Student: The target is YdaV, an uncharacterized protein from Escherichia coli. Its site lies near the N-terminus, across two helices and their connecting loop.

Target sequence: MKNIATGDVLERIRRLAPSHVTAPFKTVAEWREWQLSEGQKRCEEINRQNRQLRVEKILNRSGIQPLHRKCSFSNYQVQNEGQRYALSQAKSIADELMTGCTNFAFSGKPGTGKNHLAAAIGNRLLKDGQTVIVVTVADVMSALHASYDDGQSGEKFLRELCEVDLLVLDEIGIQRETKNEQVVLHQIVDRRTASMRSVGMLTNLNYEAMKTLLGERIMDRMTMNGGRWVNFNWESWRPNVVQPGIAK

Starting minibinder: SVMRTKRELSLNSRAFLEAKAAGDKRGTRRYYRRVARNAQKLEDAGELSDKILRMAFSIYPVYNQ

Computed backbone of the complex, before any changes:
């Protein structure tokens, strides 16, 4: 008869532990592979944090405000059914962004909370070690048109817009869109789509006005991979109302 | 303290794995015993977290292979 309690403490603890706990390695060879994998994960986390710090320095040089770090899902005030639905959608979008890419558009008047939920999504991703830019179209164009202090700041800025994990373009449709603005927006959306990187858009326009402004091609790209249109329209919002191009 | 014992567990676990990898039989046995002592102290204190259990679960089969 074997007495497990009198011999090896580690054997006893291993046998009695919860079933959800498993050994990451069982040999020295597996330990070395596991150690390399953990080191690669740590290096990737550090690199992502350094990338976000670099992104924020580039934004600051252009006078662009950083993401509002205090916005979260838990401090979004829900006063009606529309806000409850929008919160649930924003949480679902954030969950999808943790494991893949998805696009989204938030449409509504100022003061409806669309910017709060976009920032909450961004902050959730930052906590995961991803990189995020939230910026108005006007600020993008101003930063690109301002020449550079160092001769390359515009090129660095455009590169970061295309390479961050999530880019949220705010205030689409607020200003008259020039031909040059449309070209820049198409270039950004095309490059991000090709590299499987997510795009968010915030606008006061309804779906049809947005489609007229941006064209069918950009709207099609925004719906790729289950992209969502979420209305922040408390006058017309009803639970269980299905809108064209939105999956429930 | 509990915090010191957790730190010692981490250090002794690494030293065990390095000794085993180097073929250092005396070091392997020494550090295995230290890990076992650290784990016992943490069990007595009710402080065996999942992270600690995962390491202990690896140290046992590596020692006894």
């Amino acid at each position: 008869m074997k007495n497990i309690a009198t011999g090896d403490v580690l054997e006893r603890i291993r046998r009695l532990a919860p079933s959800h706990v498993t050994a990451p390695f069982k040999t020295v060879a597996e330990w070395r592979e596991w150690q390399l994998s953990e080191g690669q994960k740590r290096c990737e986390e550090i690199n992502r944090q350094n990338r976000q710090l670099r992104v924020e320095k580039i934004l600051n040089r252009s006078g662009i405000q950083p993401l509002h770090r205090k916005c979260s899902f838990s401090n979004y005030q829900v006063q009606n059914e529309g806000q409850r639905y929008a919160l649930s959608q924003a949480k679902s979008i954030a969950d999808e962004l943790m494991t893949g890419c998805t696009n989204f558009a938030f449409s509504g008047k100022p003061g409806t909370g669309k910017n709060h939920l976009a920032a909450a999504i961004g902050n959730r991703l930052l906590k995961d070690g991803q990189t995020v830019i939230v910026v108005t179209v006007a600020d993008v164009m101003s930063a690109l048109h301002a020449s550079y202090d160092d001769g390359q700041s515009g090129e660095k800025f455009l590169r970061e817009l295309c390479e961050v994990d999530l880019l949220v373009l705010d205030e689409i449709g607020i200003q008259r869109e020039t031909k040059n603005e449309q070209v820049v927006l198409h270039q950004i959306v095309d490059r991000r789509t090709a590299s499987m990187r997510s795009v968010g858009m915030l606008t006061n326009l309804n779906y049809e006005a947005m489609k007229t402004l941006l064209g069918e091609r950009i709207m099609d790209r925004m719906t790729m991979n289950g992209g969502r249109w979420v209305n922040f329209n408390w006058e017309s919002w009803r639970p269980n109302v299905v809108q064209p191009g939105i999956a429930k | 303290s509990v915090m010191r014992t957790k730190r010692e567990l981490s250090l002794n676990s690494r030293a065990f794995l390095e000794a085993k990898a180097a073929g250092d039989k005396r070091g392997t046995r020494r550090y295995y015993r230290r890990v076992a002592r650290n784990a016992q102290k943490l069990e007595d204190a009710g402080e065996l977290s999942d992270k600690i259990l995962r390491m202990a679960f690896s140290i046992y089969p590596v020692y006894n292979q």

How do they fit together?

Tutor: All structures and binding changes here are predicted, not measured. The binder's third helix lies along the target's first helix and loop. Its second helix meets target D8, L10, R12 and I13, and its first reaches target F25, V28 and W31. Each mutant is compared with the running best, initially this design.

Student: What does S10V+R54M do?

Tutor: It is predicted to weaken binding greatly. Beforehand, first-helix S10 has no lasting contact and third-helix R54 rests on target P24. The mutant cannot be placed reliably, so contacts offer no explanation.

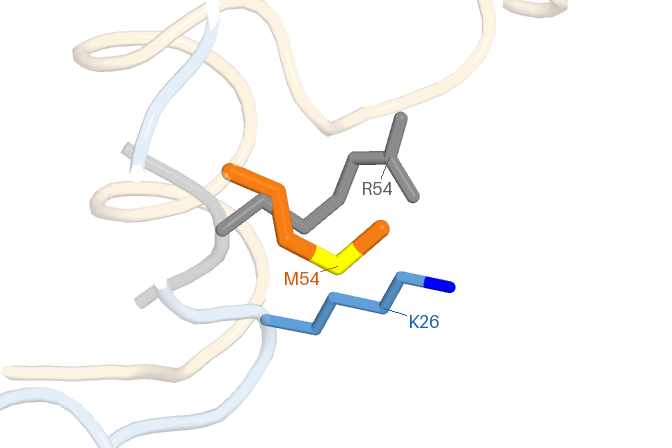
R54M near target K26, with the old binder overlaid on the new pose, the old side chain gray, the new orange and target residues blue. These views use one predicted model apiece and draw its polar contacts as dashes; the discussion ignores those that don't recur across predictions.

Student: And R54L+F57W+P61T?

Tutor: The prediction is neutral. In a shifted pose, L54 adds target W34, but W57 loses target V21 and T22, and T61 gives up target K26. Gains and losses may cancel.

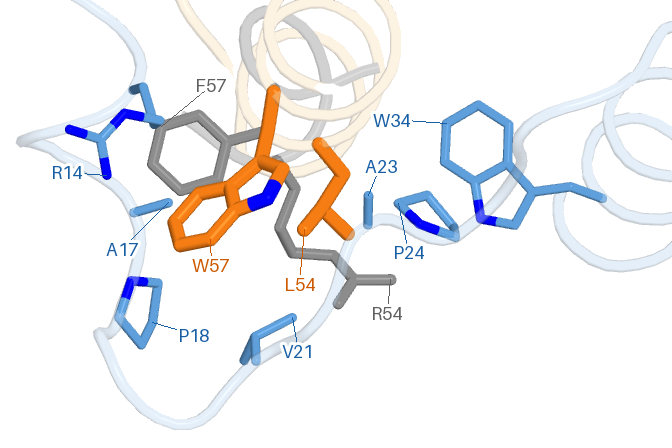
F57W+R54L with target R14, A17, A23, P24 and W34.

Student: What about E18Y+S58M+Q65E?

Tutor: This is predicted to be harmful. Y18 lies against target W31, and terminal E65 hydrogen-bonds to target V28's backbone. M58 trades serine's hydrogen bond to target F25's backbone for broader packing. It may crowd the loop, though no substitution is isolated.

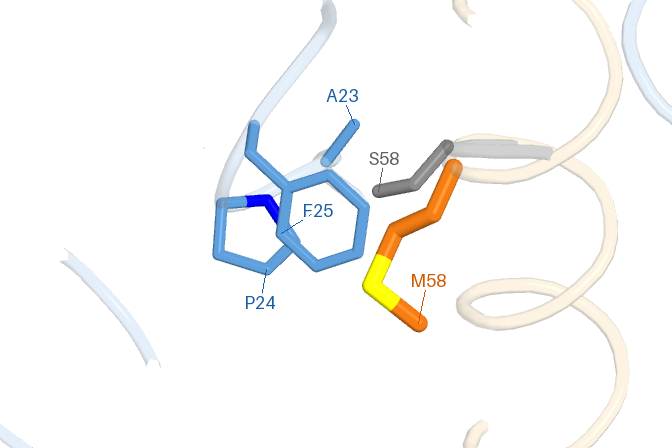
S58M beside target A23, P24 and F25.

Student: How does R7I+R54F+F57I fare?

Tutor: Predicted binding hardly changes. Position 7 stays off the interface. As the pose shifts, F54 adds target V21 and W34, perhaps offsetting the smaller I57's loss of target R14 and T22.

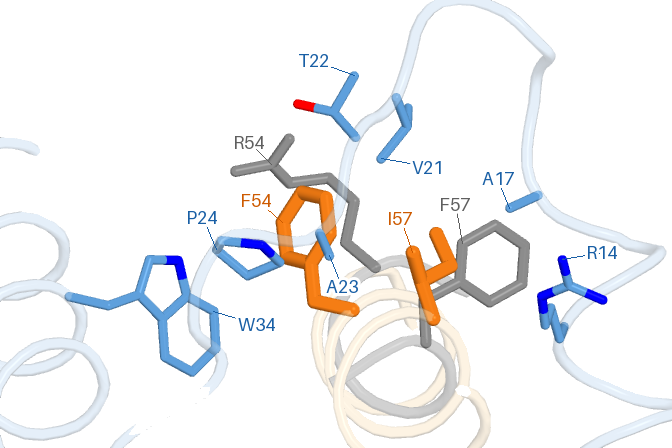
F57I+R54F with target R14, V21, T22 and W34.

Student: And R54T alone?

Tutor: It is predicted to be harmless, without benefit. Threonine keeps the contact with target P24, suggesting that arginine's charge is dispensable there.

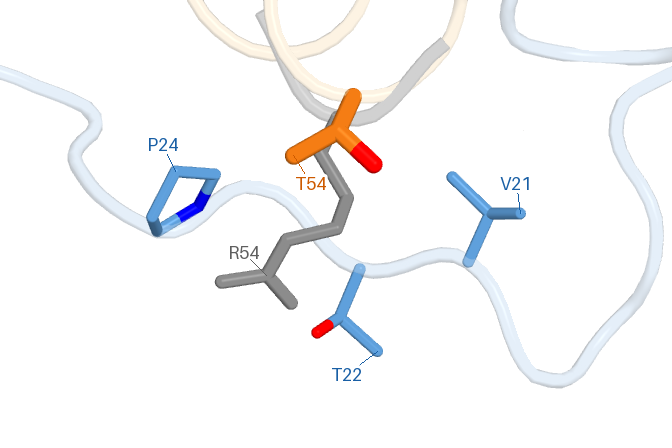
R54T beside target V21, T22 and P24.

Student: What happens with S58F?

Tutor: A large weakening of binding is predicted. Serine sits close enough to hydrogen-bond to target F25's backbone, so a ring probably lacks room. No dependable pose emerges to confirm that.

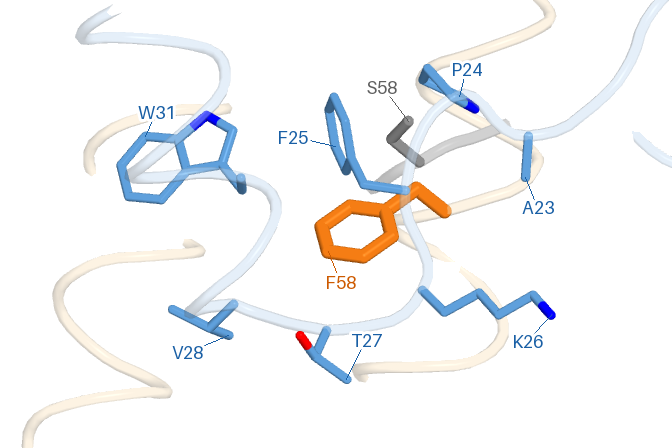
S58F among target A23, P24, F25 and K26.

Student: How about M55I+A56L?

Tutor: That pair is predicted to be neutral. L56 presses against target L10, which alanine only grazes, while I55 loses methionine's contact with target F25. The third helix seems to exchange one hydrophobic contact for another.

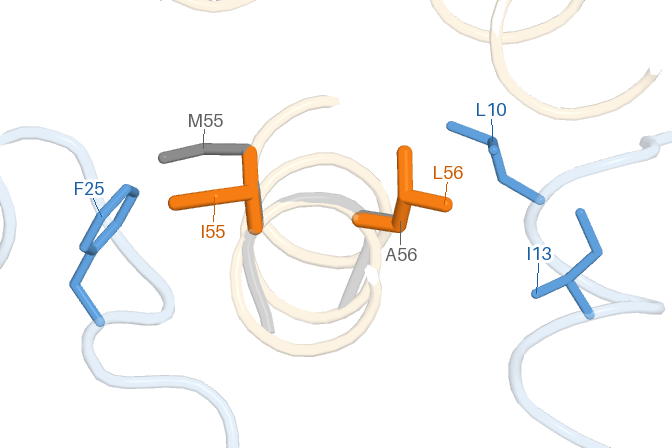
A56L+M55I with target L10, I13 and F25.

Student: And Q40E+S58A?

Tutor: Binding is predicted to stay about level. Hydrogen bonds to target R12 and F25 disappear and the pose shifts. Packing may compensate: second-helix E40 meets target V9, and A58 meets target A23, P24 and F25.

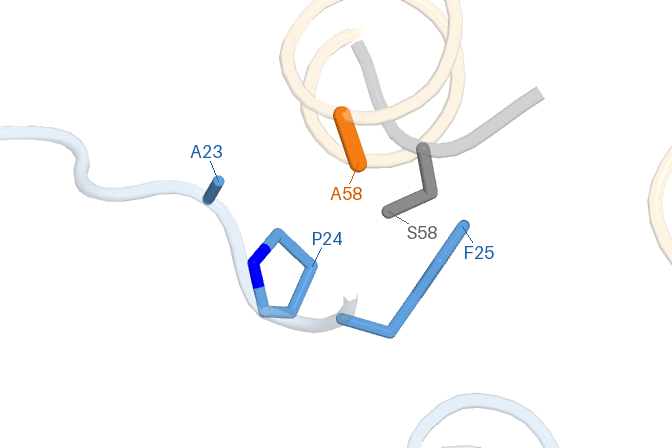
S58A beside target A23, P24 and F25.

Student: What does L17F do?

Tutor: It is predicted to weaken binding. First-helix L17 nestles against target F25 and W31. A rigid ring may fit poorly there, but the mutant's placement is too uncertain to tell.

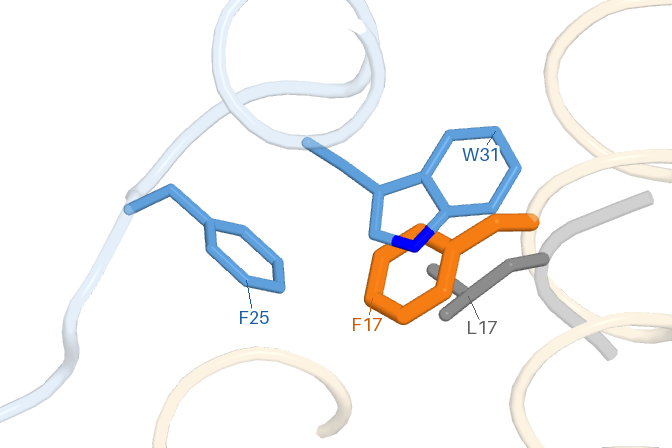
L17F with target F25 and W31.

Student: And A56L by itself?

Tutor: This is predicted to strengthen binding, and becomes the running best. Where alanine scarcely reaches target L10, leucine contacts both L10 and I13, plausibly filling a gap against that helix's hydrophobic face.

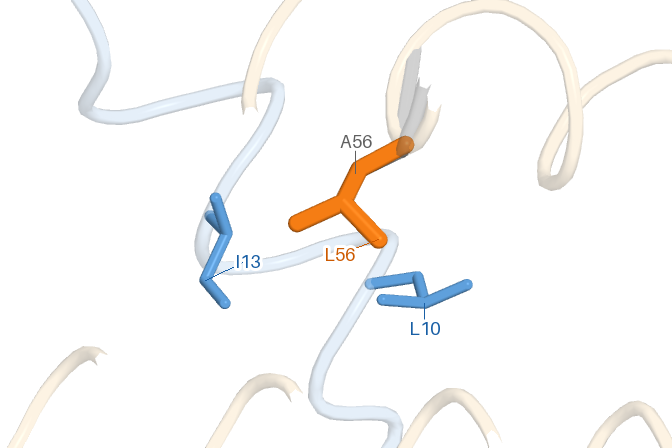
A56L with target L10 and I13.

Student: What comes of adding R54Y+V62Q?

Tutor: Weaker binding is predicted. Y54 gains target W34, while Q62 hydrogen-bonds to target K26's backbone but loses valine's packing against target F25 and T27. That loss may dominate, though either substitution could contribute.

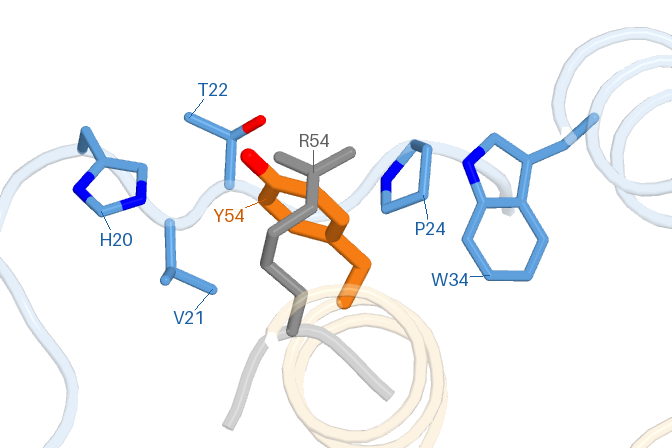
R54Y with target V21, P24 and W34.

Student: And Q40S?

Tutor: It is predicted to make little difference. Serine touches target V9 instead of hydrogen-bonding to target R12, again suggesting that this bond is expendable.

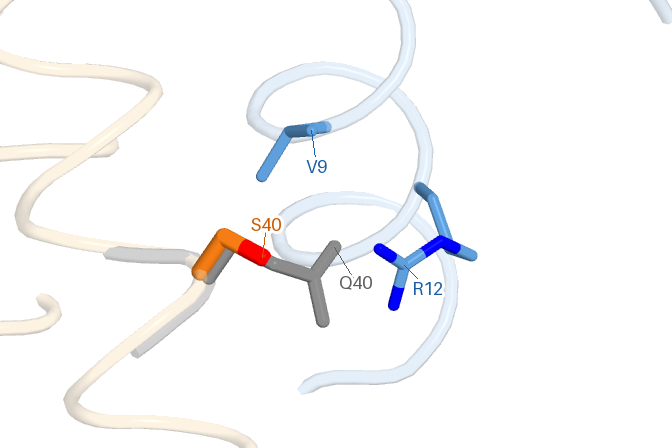
Q40S with target V9 and R12.

Student: How does S58A+V62I compare?

Tutor: The pair is predicted to be harmless, but no improvement. A58 still touches target F25 without the hydrogen bond, and I62 preserves valine's contacts with target F25, K26 and T27. Smallness seems more important than a hydroxyl at binder position 58.

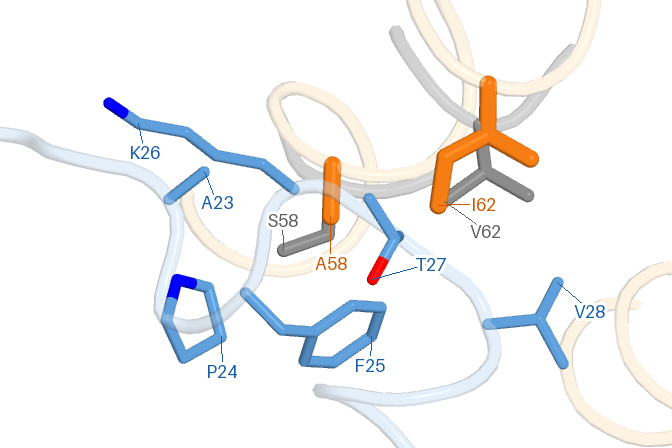
V62I+S58A along target F25, K26 and T27.

Student: What about L17V?

Tutor: That substitution is predicted to be harmful. Valine keeps target W31 but loses target F25, probably being too short to bridge both rings.

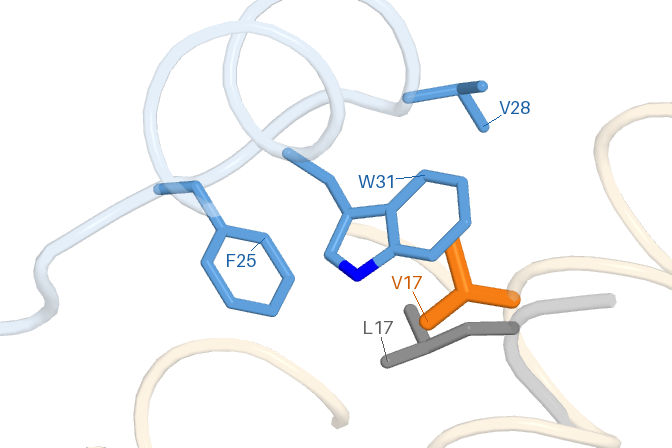
L17V with target F25, V28 and W31.

Student: And S10V+F57I?

Tutor: Together they are predicted to be helpful, and join A56L in the running best. V10, like serine, has no persistent contact here. I57 keeps target R14, V21 and A23, drops I13 and A17, and adds T22. These contacts don't clearly explain the gain.

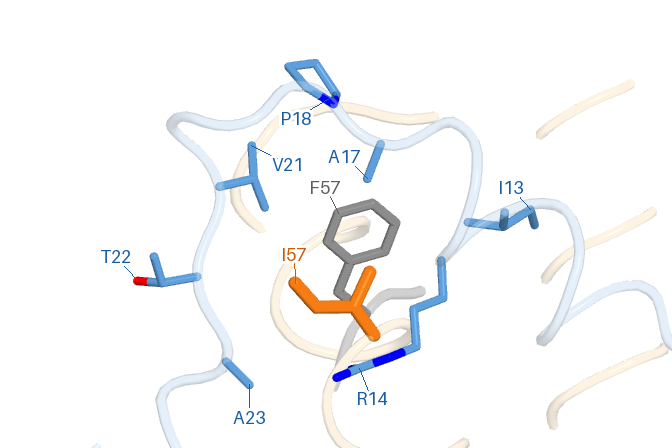
F57I among target R14, V21, T22 and A23.

Student: What does R14E+R54M+M55I do?

Tutor: It is predicted to strengthen binding, so all three carry forward. Binder R14 has no steady partner, whereas E14 lies against target W31 and forms a salt bridge with target R32. M54 adds target W34, and I55 extends from target F25 to W31 and W34. Complementary charge and aromatic burial may both contribute, but cannot be separated.

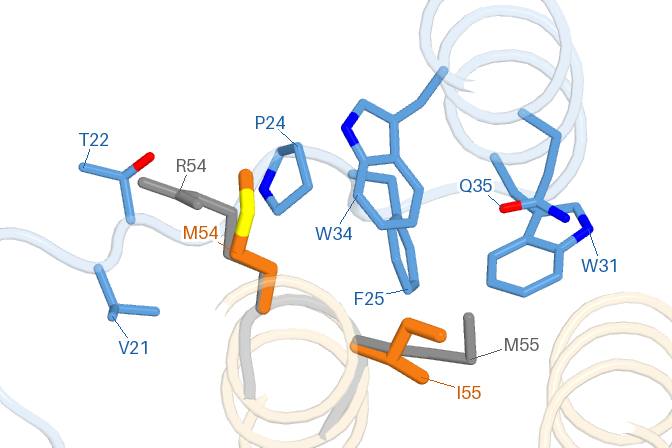
R54M+M55I with target P24, F25, W31 and W34.

Student: And E18I+M54E?

Tutor: Binding is predicted to weaken. I18 forfeits glutamate's salt bridge with target R32. In a different pose, E54 meets target L10 and pairs with target R14, abandoning methionine's patch of target V21, P24 and W34. A carboxylate probably suits that nonpolar patch poorly, though the lost bridge could also matter.

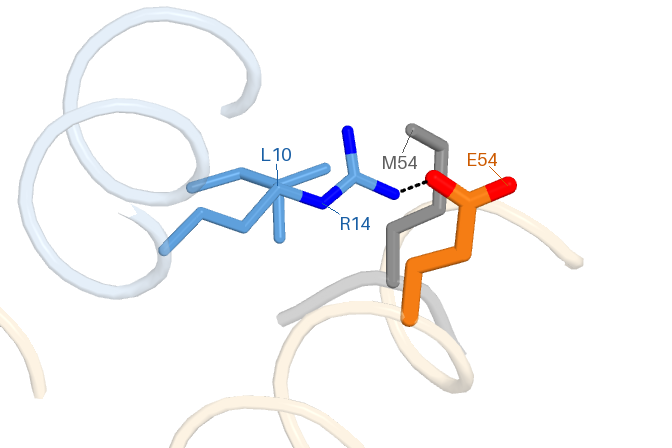
M54E with target L10 and R14, the old binder overlaid on the new pose.

Student: Which design is best overall?

Tutor: The one carrying S10V+R14E+R54M+M55I+A56L+F57I. It is predicted to bind far better than the start, with moderate confidence in its interface. It includes S10V+R54M, predicted to be very harmful in the starting design, so context matters.

Its sequence: SVMRTKRELVLNSEAFLEAKAAGDKRGTRRYYRRVARNAQKLEDAGELSDKILMILISIYPVYNQ

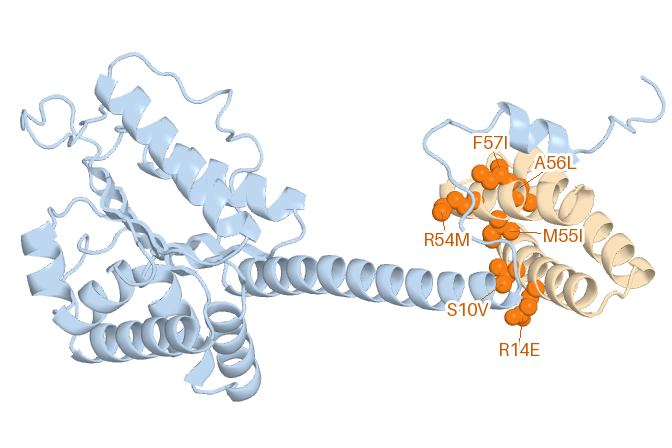
The final complex, with the target pale blue, the binder pale orange and side chains differing from the start as orange spheres.

Student: So what does this target want from a binder?

Tutor: The predictions favor a hydrophobic third helix. Leucine at 56, against target L10 and I13, has the clearest individual support. Supported only in combinations are I57 along the target's loop, M54 and I55 against target W34, and V10, which touches target W31 in the final model. On the first helix, they favor leucine at 17, spanning target F25 and W31, and probably glutamates at 14 and 18 facing target R32. Binder position 58 appears to need a small side chain, and 62 a branched nonpolar one, while 40 tolerates other polar residues. They argue against bulk at 58, phenylalanine or valine at 17 and, less certainly, glutamate at 54 or glutamine at 62.